The target is the double-stranded RNA-binding domain (DRBM) of Adar, an RNA-editing enzyme from Drosophila melanogaster.

Target sequence: QPKNTVAMLNELRHGLIYKLESQTGPVHAPLFTISVEVDGQKYLGQGRSKKVARIEAAATALRSFIQ

The binder is an antibody Fv, starting as: VH: EVQLVESGGGLVQPGGSLRLSCAASGFTFSKYWMNWVRQAPGKGLEWVGEIESKADSSTTHYAESVKGRFTISRDDSKNSLYLQMNSLKTEDTAVYYCARELDYFVDPNVEGFGLDPWGQGTTVTVSS VL: DIVMTQTPLSLSVTPGQPASISCKSSQSLQFDIGNYFLNWVLQKPGQSPQRLIYEGSNRVSGVPDRFSGSGSGTDFTLKISRVEAEDVGVYYCMQNQSHVTFGQGTKLEIK

The site spans two helical stretches of the target. One carries T5, V6, A7 and N10 and follows the loop from Q1 to N4. The other follows S49 and mixes basic K50, K51 and R54 with hydrophobic V52 and I55. A strand contributes Y18.

Binder residues are marked VH or VL, and unmarked residues are the target's. Numbering is sequential along each chain. All structures and binding changes here are computed predictions rather than measurements. Each trial mutates the best design so far, called the reference, and is compared with it.

Trial 1. Introducing VL N35->I + VL N58->P slightly increases predicted affinity. VL I35 still rests against N4 but cannot make the asparagine's hydrogen bond to Q1. Meanwhile VL P58 packs against Q1, which VL N58 only grazes. Elsewhere, VH F113 gains contact with K51 and VL F37 with V52, so added packing may just outweigh the lost bond. Both mutations enter the reference.

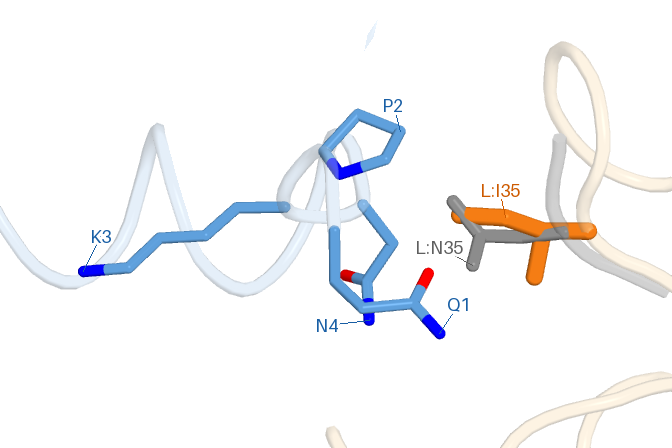
VL N35->I is shown with the old side chain in gray, the new one in orange, and target Q1, P2, K3 and N4 in blue. These views use one predicted model apiece and draw its polar contacts as dashes; the description keeps to bonds found in a majority of the models.

Trial 2. Predicted binding with VH W33->Y + VL I35->N improves. In CDR-H1, the tryptophan lies against K50 and K51, whereas the smaller tyrosine only brushes K50 and R54. The restored VL N35 keeps the N4 contact and hydrogen-bonds to the P2 backbone. An amide may suit this loop better than a hydrocarbon, but the two mutations' effects cannot be separated. The reference now carries VH W33->Y + VL N58->P relative to the start.

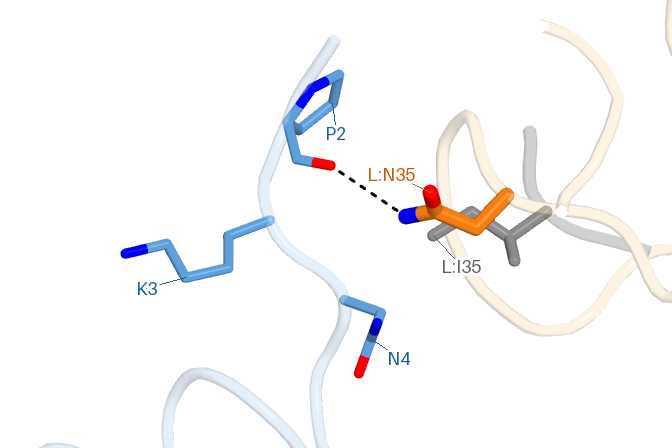
VL I35->N is shown beside target P2, K3 and N4.

Trial 3. If we introduce VH F105->D + VL F31->M, we see much looser predicted binding. VH F105, in CDR-H3, spans V6, Y18, R54 and I55. Aspartate forms a salt bridge with R54 but gives up Y18 and I55. In CDR-L1, methionine keeps the I55 contact of VL F31 and loses N4. A complementary charge seems a poor substitute for broad aromatic packing here. The reference stays.

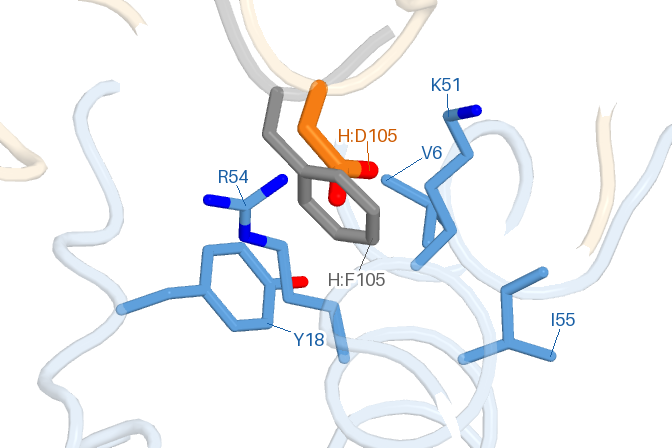
VH F105->D is shown among target V6, Y18, K51, R54 and I55.

Trial 4. If VH E52->W + VL G34->Y is made, the binder is expected to bind worse. VH E52, in CDR-H2, forms a salt bridge with K50, while tryptophan can only lie against that lysine. VL Y34 adds packing with P2 and a backbone hydrogen bond to Q1, where glycine makes little contact. Losing the charge pair may be the cost, although VH D56 picks up its own bridge to K50. Neither mutation is kept.

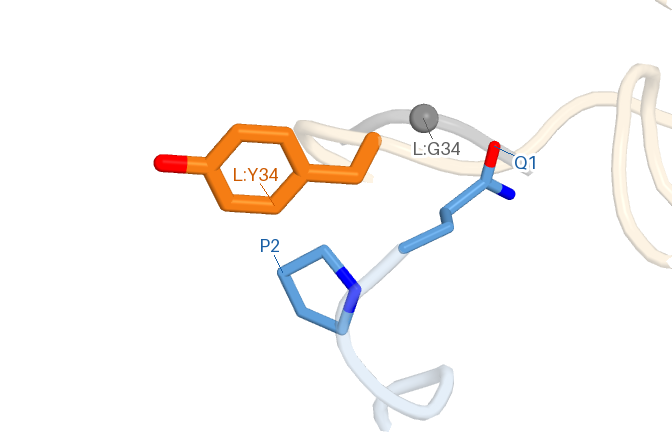
VL G34->Y is shown beside target Q1 and P2.

Trial 5. Upon VH P108->Y + VL D32->T, the complex is predicted to form less readily. In CDR-H3, tyrosine extends the proline's N10 contact to H14 and G15 and hydrogen-bonds to the backbone of G15 and L16. In CDR-L1, however, threonine loses the aspartate's hydrogen bonds to the side chain and backbone of T5. A carboxylate suits the exposed backbone amides at the start of a helix, so this loss may outweigh the added contacts. The reference is unchanged.

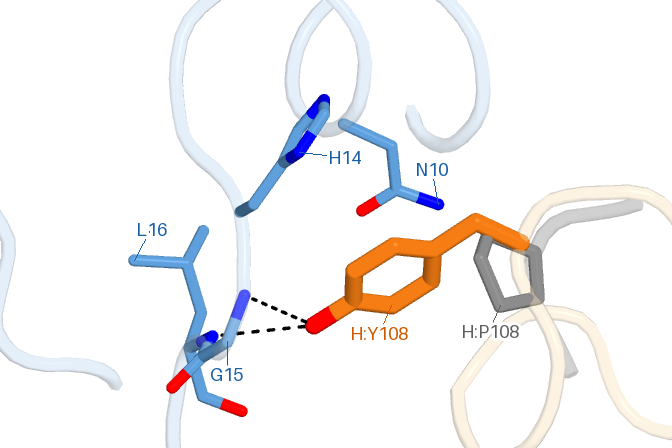
VH P108->Y is shown with target N10, H14, G15 and L16.

Trial 6. Introducing VL F37->L + VL P58->N decreases predicted affinity. The ring of VL F37, in CDR-L1, covers K51 and I55, but the smaller leucine reaches only K51. VL D32 also loses a hydrogen bond to T5. VL position 58, in CDR-L2, hardly engages the target with either residue, which makes the leucine the likelier cause. Both mutations are dropped.

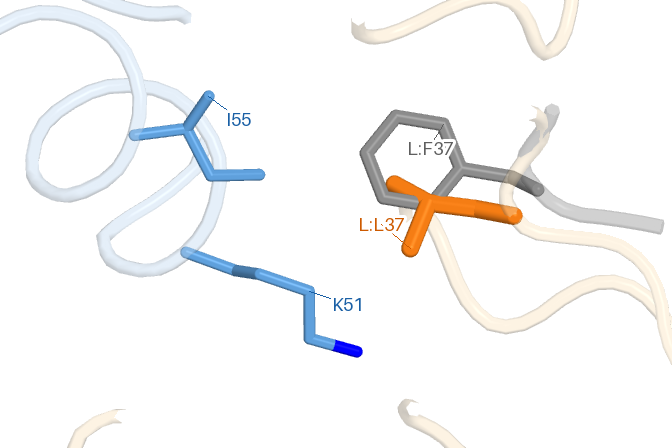
VL F37->L is shown beside target K51 and I55.

Trial 7. Predicted binding with VL F37->L + VL V100->P worsens slightly. Neither residue at VL position 100, in CDR-L3, makes lasting contact with the target. The leucine again misses I55, and VL D32 again loses a bond to T5, strengthening the case for phenylalanine. A new hydrogen bond from VL N96 to K51 may soften the loss. The reference stays.

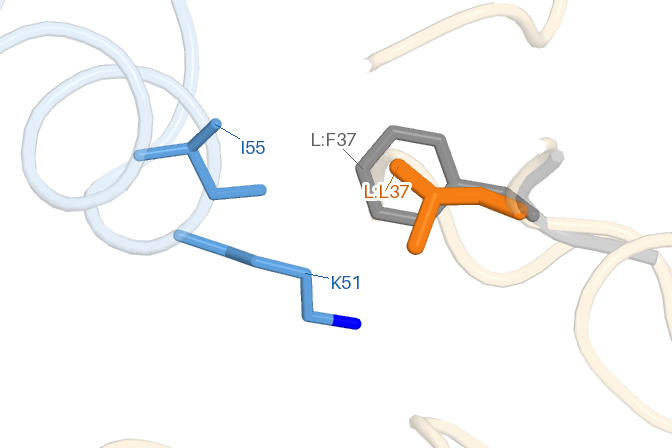
VL F37->L is shown with target K51 and I55.

Trial 8. If we introduce VH D103->S + VL P58->N, we see tighter predicted binding. Neither position holds a contact with the target before or after, so direct contacts do not explain the gain. VH Y104 acquires a backbone hydrogen bond to N10, perhaps because the neighboring serine lets CDR-H3 settle differently. Both mutations are kept, and the reference now differs from the start by VH W33->Y + VH D103->S.

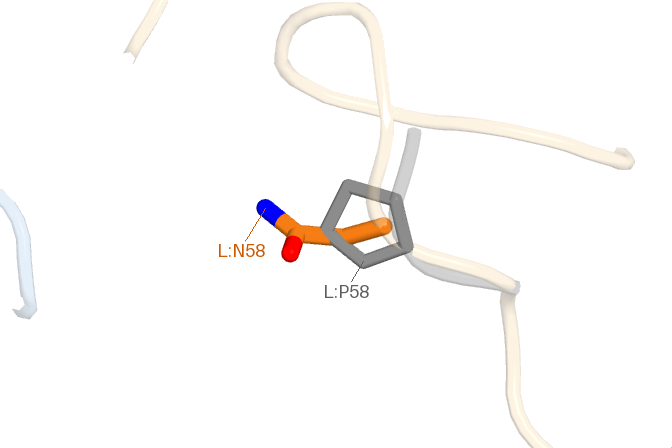
VL P58->N is shown with no target residue near enough to draw.

Trial 9. If VH F113->W + VL N96->Y is made, the binder is expected to bind worse. VH F113, in CDR-H3, touches K51 and I55, while tryptophan retains only K51. The salt bridge from VH E101 to K51 also disappears. VL Y96 preserves the asparagine's backbone hydrogen bond to K51, but two larger side chains may disturb the fit around this lysine. Neither is carried forward.

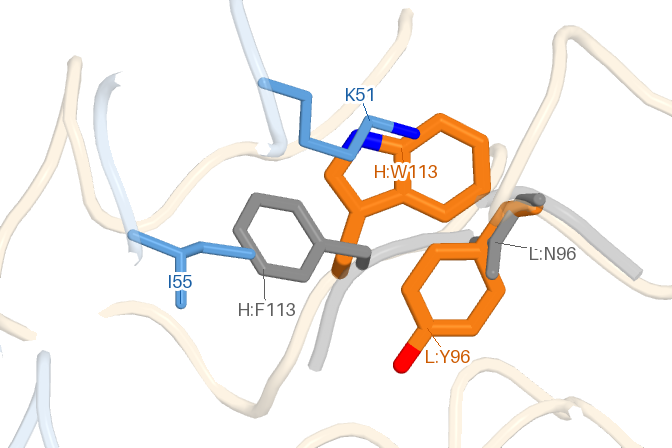
VH F113->W + VL N96->Y is shown around target K51 and I55.

Trial 10. Upon VH Y33->E + VH F113->W, the complex is predicted to form less readily. Glutamate loses the tyrosine's light contact with K50 and R54 and pairs with neither, despite its charge. This time the tryptophan keeps K51 and I55 and adds V6, while VL F31 loses V6. The contacts give no clear explanation, though both designs with VH W113 fall behind. The reference stands.

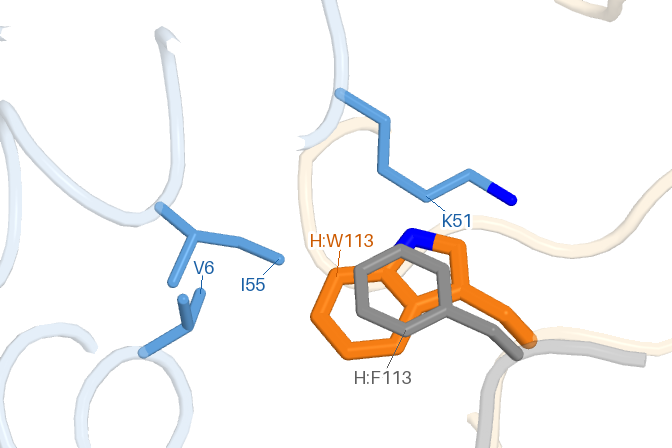
VH F113->W is shown with target V6, K51 and I55.

Trial 11. Introducing VH F105->L + VL F31->Y greatly decreases predicted affinity. Leucine keeps V6, Y18 and R54 but falls short of I55. VL Y31 keeps I55 and trades packing against N4 and V6 for a hydrogen bond to N4, while VH Y104, VL D32 and VL N35 each lose an interaction with N4. As in trial 3, replacing these two phenylalanines together is costly, and we cannot apportion the loss. The reference keeps both.

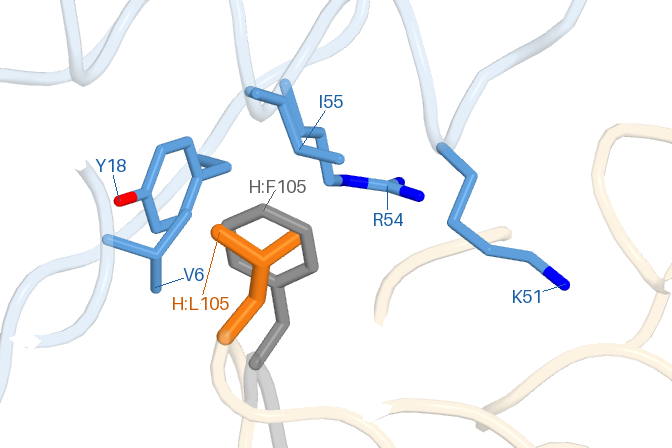
VH F105->L is shown among target V6, Y18, K51, R54 and I55.

Trial 12. Predicted binding with VH F113->N + VL F37->Y worsens sharply. Both phenylalanines lie against K51 and I55. The small, polar asparagine leaves the target altogether, and the tyrosine holds only I55. Lysine has a long hydrocarbon stem beneath its charge, and removing both rings from K51 plausibly contributes to the loss. The mutations are discarded.

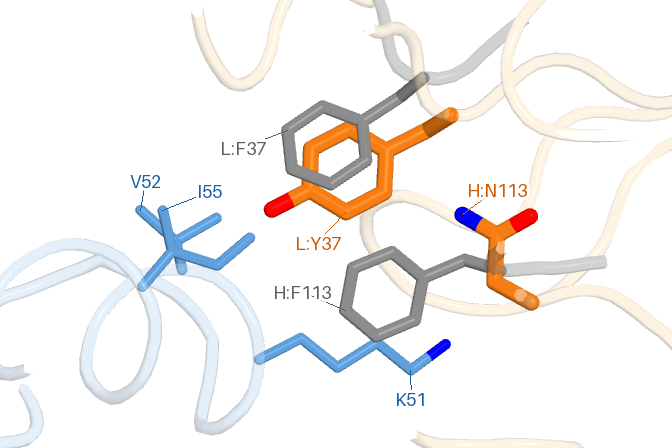
VH F113->N + VL F37->Y is shown with target K51, V52 and I55.

Trial 13. If we introduce VH Y104->L + VL N35->R, we see much looser predicted binding. Leucine preserves the tyrosine's packing against N4 and V6, but the hydrogen bond to N4 and the backbone bond to N10 are gone. VL R35 still touches N4 and adds a bond to the P2 backbone, yet VL F31 and VL D32 lose their N4 packing. The network around N4 appears sensitive to side-chain shape and polarity. The reference is unchanged.

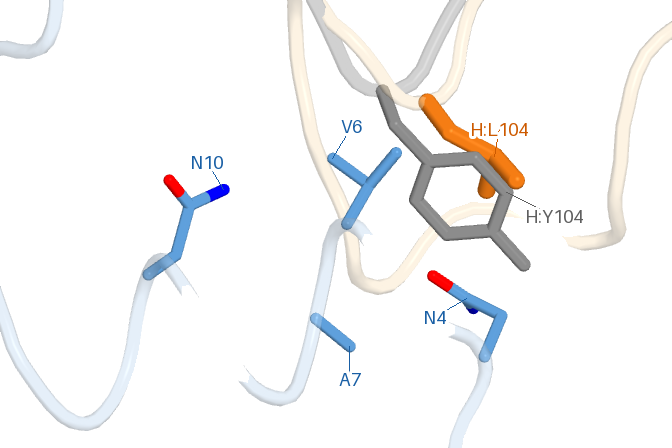
VH Y104->L is shown beside target N4, V6, A7 and N10.

Trial 14. If VH Y33->W + VL Q97->L is made, the binder is expected to bind worse. Tryptophan regains packing with K50, while in CDR-L3 leucine skims S49, K51 and V52 just as glutamine does. Apart from VL F31 losing V6, the contacts explain little. Together with trial 2, this suggests a preference for VH Y33, though neither trial isolates it. Neither mutation is kept.

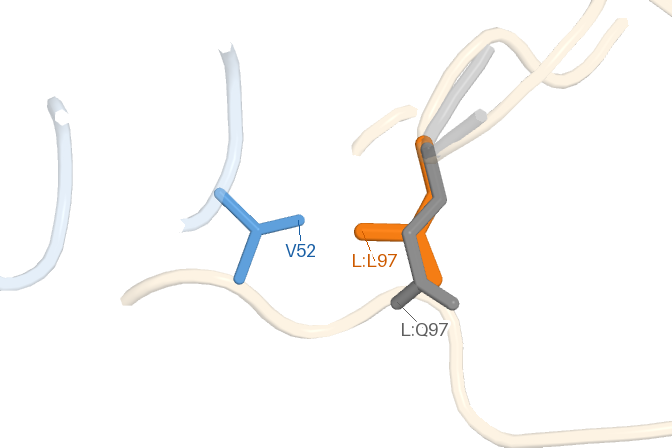
VL Q97->L is shown beside target V52.

The best design overall comes from trial 8 and carries VH W33->Y + VH D103->S, with VL back at its starting sequence. It is predicted to bind far better than the start, and its interface is modelled with confidence.

Final sequence: VH: EVQLVESGGGLVQPGGSLRLSCAASGFTFSKYYMNWVRQAPGKGLEWVGEIESKADSSTTHYAESVKGRFTISRDDSKNSLYLQMNSLKTEDTAVYYCARELSYFVDPNVEGFGLDPWGQGTTVTVSS VL: DIVMTQTPLSLSVTPGQPASISCKSSQSLQFDIGNYFLNWVLQKPGQSPQRLIYEGSNRVSGVPDRFSGSGSGTDFTLKISRVEAEDVGVYYCMQNQSHVTFGQGTKLEIK

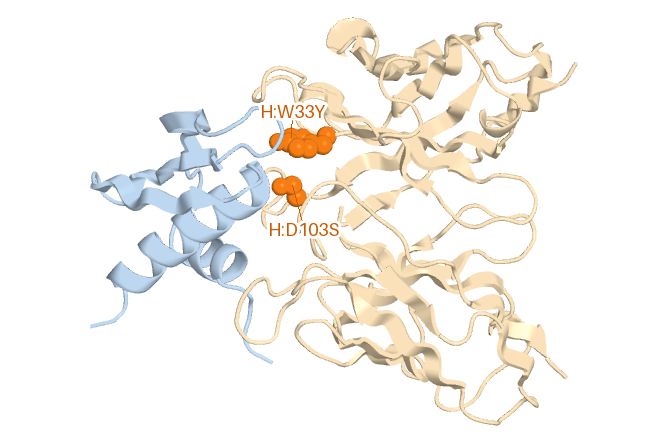
The final complex is shown with the target in pale blue, the binder in pale orange, and the side chains from VH W33->Y + VH D103->S as orange spheres.

For this target, the predictions favor an aromatic core around I55, built from VH F105, VH F113, VL F31 and VL F37, which between them also cover V6, Y18 and K51. Around that core, they favor specific polar partners: VH Y104 for N4 and N10, VL D32 for T5, and VL E55 for N4, with VL N35 packed alongside. Acidic VH E52, VH D56 and VH E101 pair with K50, R54 and K51 respectively, and the VL N96 backbone also holds K51. At the margin, the favored combination is tyrosine at VH 33 and serine at VH 103, although neither makes much contact.

Since the mutations come in pairs, advice on single positions is inferred. The predictions argue against making the core phenylalanines smaller, bulkier or more polar, and against giving up the VH E52 salt bridge or the hydrogen bonds to N4 and T5 in exchange for extra contacts at the edge of the site.